# Changing a nanobody against thymidylate synthase

The surface at issue, on thymidylate synthase from Erythrobacteraceae, combined strands bearing two neighboring tyrosines, a connecting loop, and helices that mixed hydrophobic and acidic side chains.

Target sequence: MDSETVIARNEDIVAREVGGETVLLDLQGGTYYGLNEVGGRIWAMLETDSHSIAAICDVLETEFDAARGELEADVKALTADLKENGLVSLTG

Starting nanobody: QVQLVESGGGLVQAGGSLRLSCAASGFTSPVWRMEWYRQAPGKEREGGGFADNNGHGTRYADSVKGRFTISRDNAKNTVYLQMNSLKPEDTAVYYCNVRLRLNPYLSENYWGQGTQVTVSA

In silico complex, binder last:
Amino acid sequence: MDSETVIARNEDIVAREVGGETVLLDLQGGTYYGLNEVGGRIWAMLETDSHSIAAICDVLETEFDAARGELEADVKALTADLKENGLVSLTG
Amino acid sequence: QVQLVESGGGLVQAGGSLRLSCAASGFTSPVWRMEWYRQAPGKEREGGGFADNNGHGTRYADSVKGRFTISRDNAKNTVYLQMNSLKPEDTAVYYCNVRLRLNPYLSENYWGQGTQVTVSA
Repeated sequence: MDSETVIARNEDIVAREVGGETVLLDLQGGTYYGLNEVGGRIWAMLETDSHSIAAICDVLETEFDAARGELEADVKALTADLKENGLVSLTG
Repeated sequence: QVQLVESGGGLVQAGGSLRLSCAASGFTSPVWRMEWYRQAPGKEREGGGFADNNGHGTRYADSVKGRFTISRDNAKNTVYLQMNSLKPEDTAVYYCNVRLRLNPYLSENYWGQGTQVTVSA
């Protein structure tokens, strides 16, 4: 997985914002997930379109006080976990 | 597999006390955040939890601060909520929530079935 990898939401994931956090329910697996503020922002970006990791990091770099290298590492790790749990699909 | 079972709810008069328990099984040794949530009749579940224990300290919503105390017995894998000076507005289904942190941004959430607390005037 690299920064050109494209991420899209899987179908059948219901999301609700609760207290600054995003709660996800996987309707097929019945599992609940929580995303913090940064994770929720990424999830929101995927509502209408897929985005590459690089494009996501471009946005996050302008919105959060974090070094680009750390953002890329964290977004890649998050993306791997989202894919592993069936929440997103990857292309590229 | 993680399982959460709440108990200790019931009917109590205003000013009374109840102690809720959340027994957990299937835990491994990750960082756990334990919260109590409640859902009043006809309302949405309160967001962000009203009492929280993240292994380093406790946090309470203003509505319960000073009246409710969360505690943890790691030997029994059990979380407690001591509720004192109960008011009719505390009437709700109380849920235990445990979070398994997968990474800094993402957690798995485990919920108990809920226990009813009813506070009569």

Residues were numbered sequentially along each chain, not by an antibody scheme. Every structure and binding effect was computed rather than measured. Each candidate was compared with its parent sequence, the best design up to that point. Changes lay in the binder's CDR3 loop unless noted.

## Candidate 1: N103D/L106S

The starting binder could not be placed reliably on the target, so N103 and L106 had no known partners. N103D/L106S was expected to weaken binding. The placement stayed uncertain, leaving the loss unexplained.

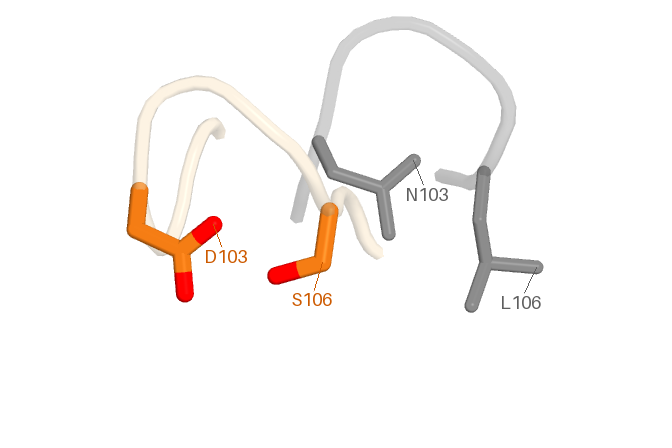
N103D/L106S, with the old binder laid onto the new pose, old side chains gray and new ones orange; target residues, otherwise blue, are too distant to draw. Here and below, any dashes link polar atoms that lie close in one sampled model; the text counts only contacts that most of the models share.

## Candidate 2: L106D/S107A

L106 and S107 likewise lacked assignable contacts. Weaker binding was computed for L106D/S107A. No dependable complex emerged to show why.

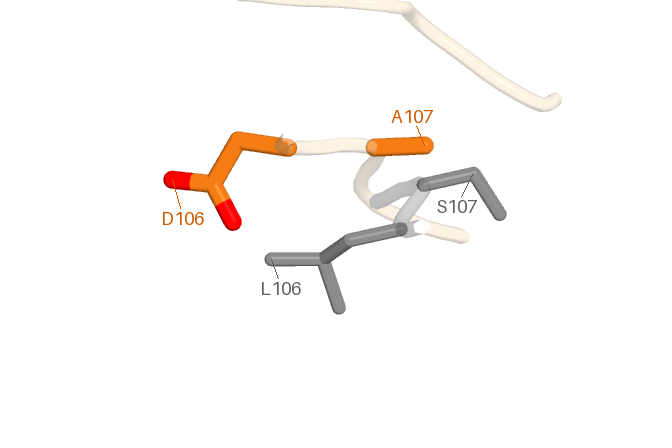
L106D/S107A, with the old binder laid onto the new pose and no target residue near enough to draw.

## Candidate 3: L102F

An aromatic ring replaced L102, whose partners were unknown. The binder with L102F was predicted to bind less avidly than the parent sequence. Its position was again too uncertain to interpret.

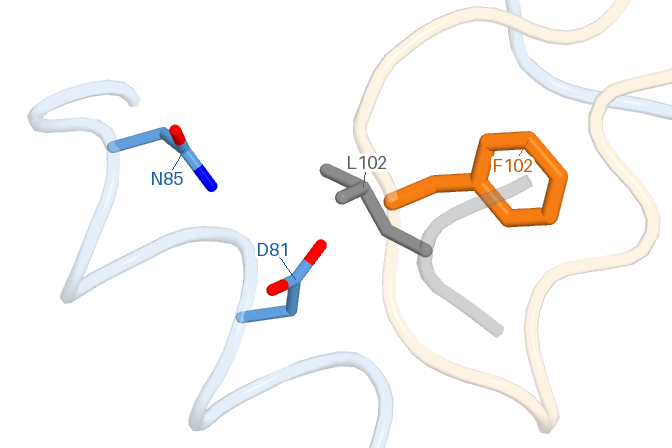
L102F with target D81 and N85.

## Candidate 4: N109M

N109M exchanged a polar amide, with no established contacts, for a flexible hydrophobic side chain. In the model, the binder now bound far more readily, and the change was kept.

A defined complex appeared. M109 lay against the target's V23, Y32, Y33 and G34, with a backbone-to-backbone hydrogen bond to Y32. Methionine probably suited this largely nonpolar strand surface because it costs less to remove from water than asparagine.

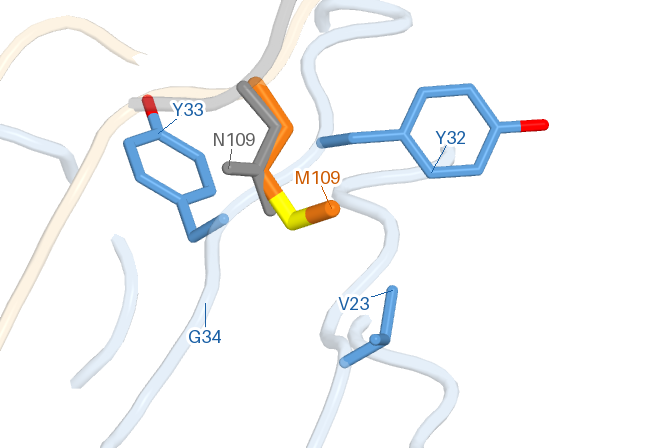
N109M with target V23, Y32, Y33 and G34.

## Candidate 5: L102Y

In the new parent sequence, L102 rested on the target's Y33. With L102Y present, the binder's hold was predicted to loosen. The tyrosine left Y33 and hydrogen-bonded to target N85, apparently a poor trade for hydrophobic packing.

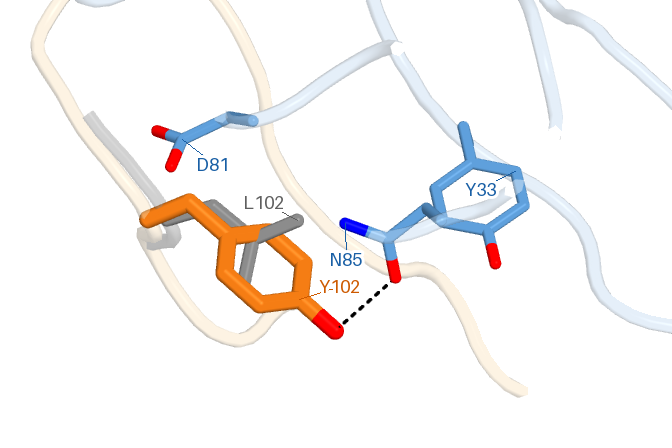
L102Y with target Y33, D81 and N85.

## Candidate 6: L102M/M109F

L102 touched target Y33, while M109 covered the strand patch. The computed verdict on L102M/M109F was a roughly equivalent binder, and the parent sequence stayed.

M102 kept target Y33 and added D81, while F109 kept every partner but G34. Elsewhere, binder Y105 traded a hydrogen bond for helix packing, and binder L106 and E108 each lost a contact. Gains and losses may have balanced.

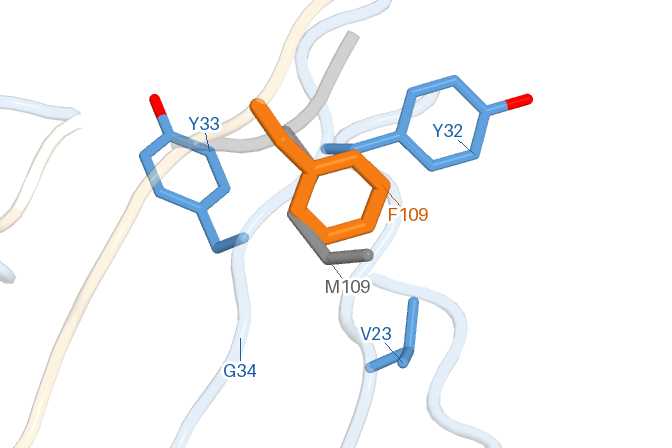
M109F with target V23, Y32, Y33 and G34.

## Candidate 7: S107N/E108R

S107 shared a backbone hydrogen bond with target G34, and E108 leaned on target T31 and Y33. S107N/E108R was expected to improve binding, and both changes were carried forward.

N107 kept that bond, added packing and another hydrogen bond at G34, and bonded to target E21. R108 retained the glutamate's partners. Either the added bonds or a positive charge facing an acidic site could have helped.

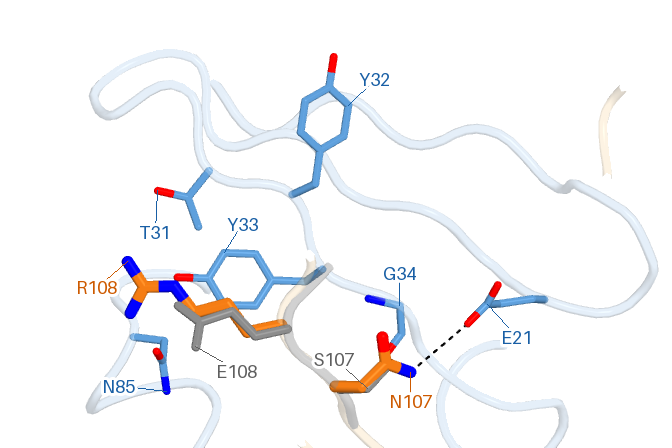
S107N/E108R with target E21, T31, Y32, Y33, G34 and N85.

## Candidate 8: G49A/P104V

The binder's framework residue G49 had no lasting target contact, and the P104 backbone hydrogen-bonded to target N36. Tighter binding was computed for G49A/P104V, which joined the parent sequence.

V104 kept the bond and also touched target D74. Binder Y105 gave up its hydrogen bond to D74 and settled against target G39, I42 and V75, while binder N107 lost its bond to E21. Removing proline may have let the loop fit the helices better, though alanine could also have steadied the framework.

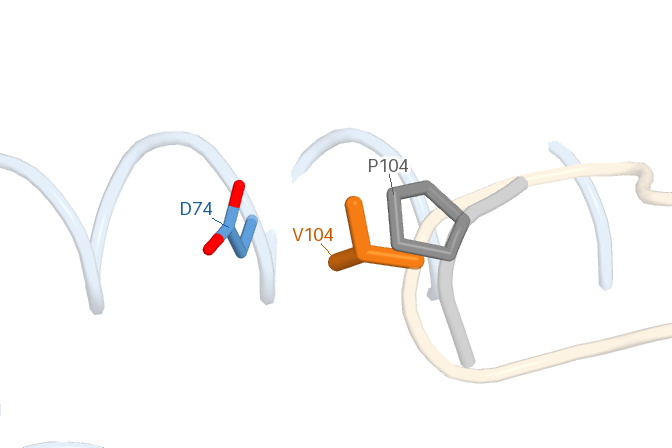
P104V with target D74.

## Candidate 9: N103L

N103 touched target L78 and hydrogen-bonded to D81. The binder with N103L was predicted to bind far less avidly than the parent sequence. It could no longer be placed reliably. Leucine is similar in size but cannot donate a side-chain hydrogen bond, suggesting that the link to D81 anchored the loop.

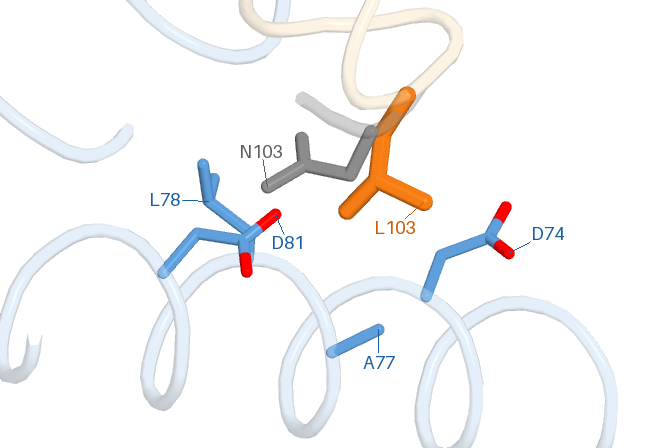
N103L with target D74, A77, L78 and D81.

## Candidate 10: R99K

R99 formed a salt bridge with target E21. Carrying R99K, the modelled binder bound about as before, and the change was not kept. Lysine preserved the bridge, and binder Y37 gained contact with target V18. Either positive side chain seemed to serve.

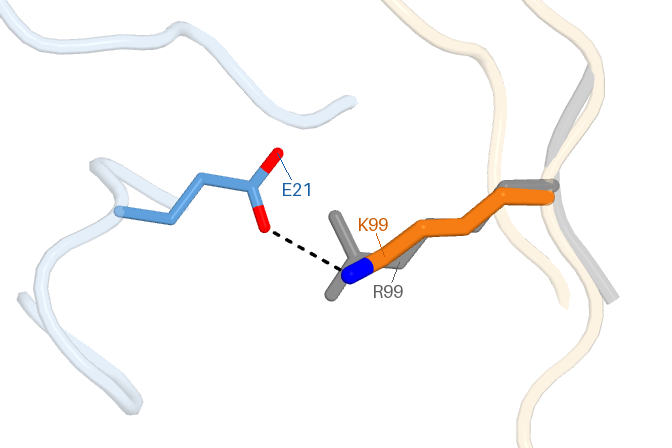
R99K with target E21.

## Candidate 11: L102G/M109F

Both L102 and M109 touched target Y33, with M109 also on V23 and Y32. With L102G/M109F present, the hold was predicted to loosen greatly. No reliable complex remained. Since F109 had been tolerated alongside M102, the likelier cause was glycine, which removes packing and makes a loop more mobile.

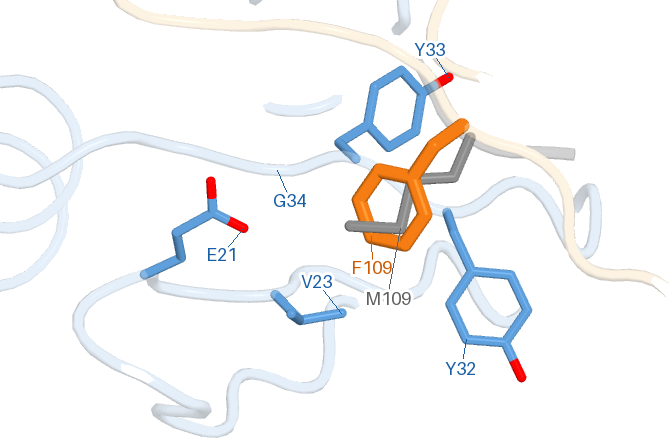
M109F with target E21, V23, Y32, Y33 and G34.

## Candidate 12: D52Y/Y105G

D52, in the binder's CDR2, made no consistent contact, whereas Y105 spread across target N36, V38, G39, I42, D74, V75 and L78. The predicted verdict on D52Y/Y105G was a severely impaired binder.

G105 retained only the backbone bond to N36. Binder V104 lost its contacts, and binder L106 left L78. Losing the side chain at 105 probably unsettled this stretch, although Y52, still without a steady partner, could have acted indirectly.

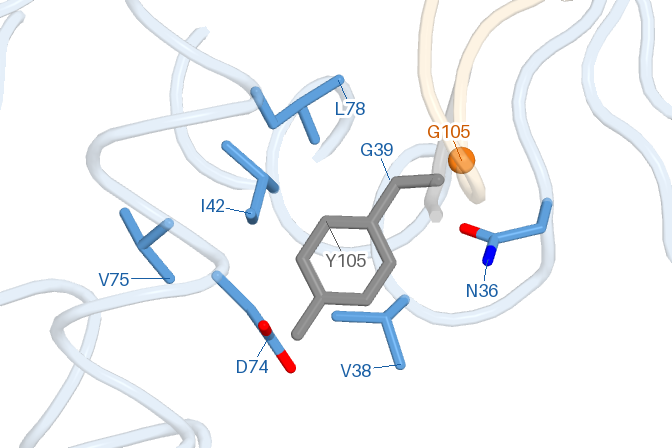
Y105G with target N36, V38, G39, I42, D74, V75 and L78.

## Candidate 13: L102V

L102V shortened the side chain resting on target Y33. It was expected to weaken binding. V102 touched target D81 instead, and binder L106 lost its own contact there. Valine was perhaps too short to reach the ring.

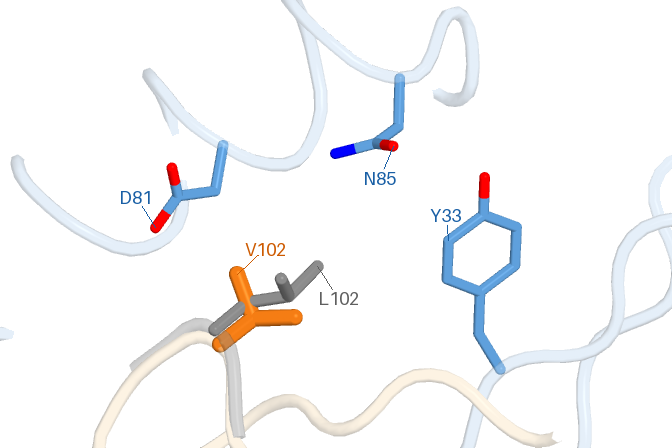
L102V with target Y33, D81 and N85.

## Candidate 14: N53I/Y105N

N53, in the binder's CDR2, had no stable partner, while Y105 lay against the target's loop and helices. Essentially unaltered binding was computed for N53I/Y105N, so the parent sequence stayed.

N105 kept the backbone bond, touched target N36 and L78, and added a hydrogen bond to N36. Binder N103 gained packing on target D81, and V104 left target D74. The new bond may have offset the lost ring.

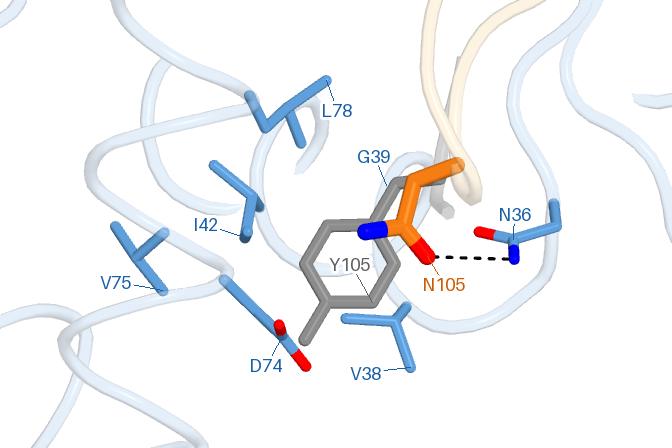
Y105N with target N36, V38, G39, I42, D74, V75 and L78.

## Candidate 15: N103T/Y105F

N103 engaged target L78 and D81, beside the broad helix contact of Y105. The binder with N103T/Y105F was predicted to bind far less avidly than the parent sequence.

T103 still bonded to D81 but left L78, and F105 touched only target N36, D74 and L78. Binder V104 and L106 lost D74 and L78, respectively. Poorer coverage of L78 may have mattered, but neither change was tested alone.

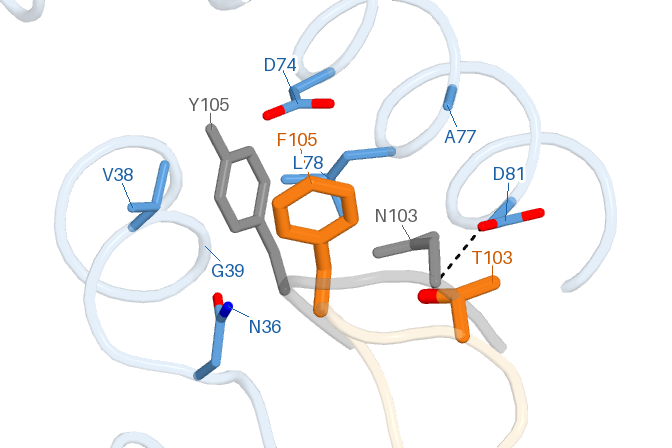
N103T/Y105F with target N36, V38, G39, D74, A77, L78 and D81.

## Candidate 16: Y105N/N107S

Y105 covered the helix patch, and N107 gripped target G34. Carrying Y105N/N107S, the modelled binder bound much as before, and neither change was kept.

N105 again hydrogen-bonded to target N36 and touched L78, here with V38 too. S107 kept only the backbone bond. Binder N103 and M109 gained packing on target D81 and G34, respectively, while V104 left target D74. These shifts plausibly cancelled.

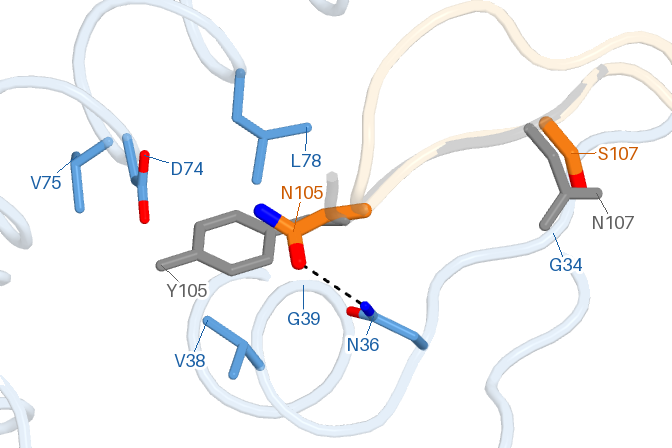
Y105N/N107S with target G34, N36, V38, G39, D74, V75 and L78.

## The resulting design

Candidate 8 was the best overall, carrying G49A/P104V/S107N/E108R/N109M. It was predicted to bind far better than the start, with moderate confidence in the modelled interface.

Final sequence: QVQLVESGGGLVQAGGSLRLSCAASGFTSPVWRMEWYRQAPGKEREGGAFADNNGHGTRYADSVKGRFTISRDNAKNTVYLQMNSLKPEDTAVYYCNVRLRLNVYLNRMYWGQGTQVTVSA

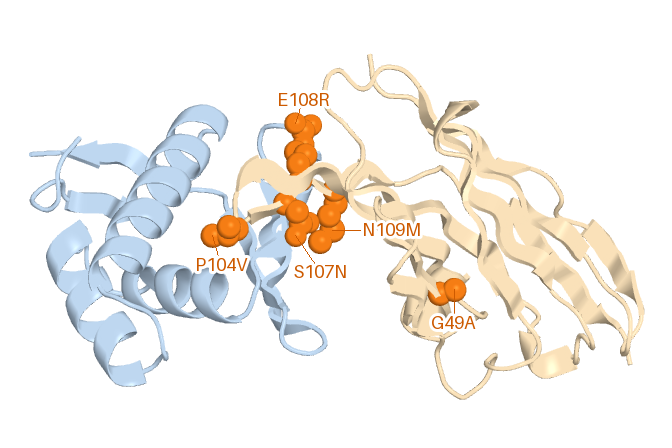
The final complex, target pale blue and binder pale orange, with side chains that differ from the start as orange spheres.

## What this target wants from a binder

The predictions favored a CDR3 spanning both strands and helices, with backbone hydrogen bonds to target Y32, G34 and N36. On the strands, they favored a hydrophobic residue at binder position 109, where methionine gave the clearest single gain, and leucine or possibly methionine at 102 to reach target Y33. Either arginine or lysine at 99 paired with target E21. Binder N107 and R108 were favored as a pair, and framework W111 rested on target Y32.

On the helices, they favored binder N103 against target L78 and D81, and V104 when introduced with A49. Position 105 accepted tyrosine for broad packing or asparagine for hydrogen bonding. Binder L106 bridged the two regions, touching target Y33, L35, L78, D81 and L82.

The predictions disfavored aromatic or short residues at binder position 102, leucine at 103 and the N103T/Y105F pair, along with the combinations that put glycine at 105 or a polar residue at 106.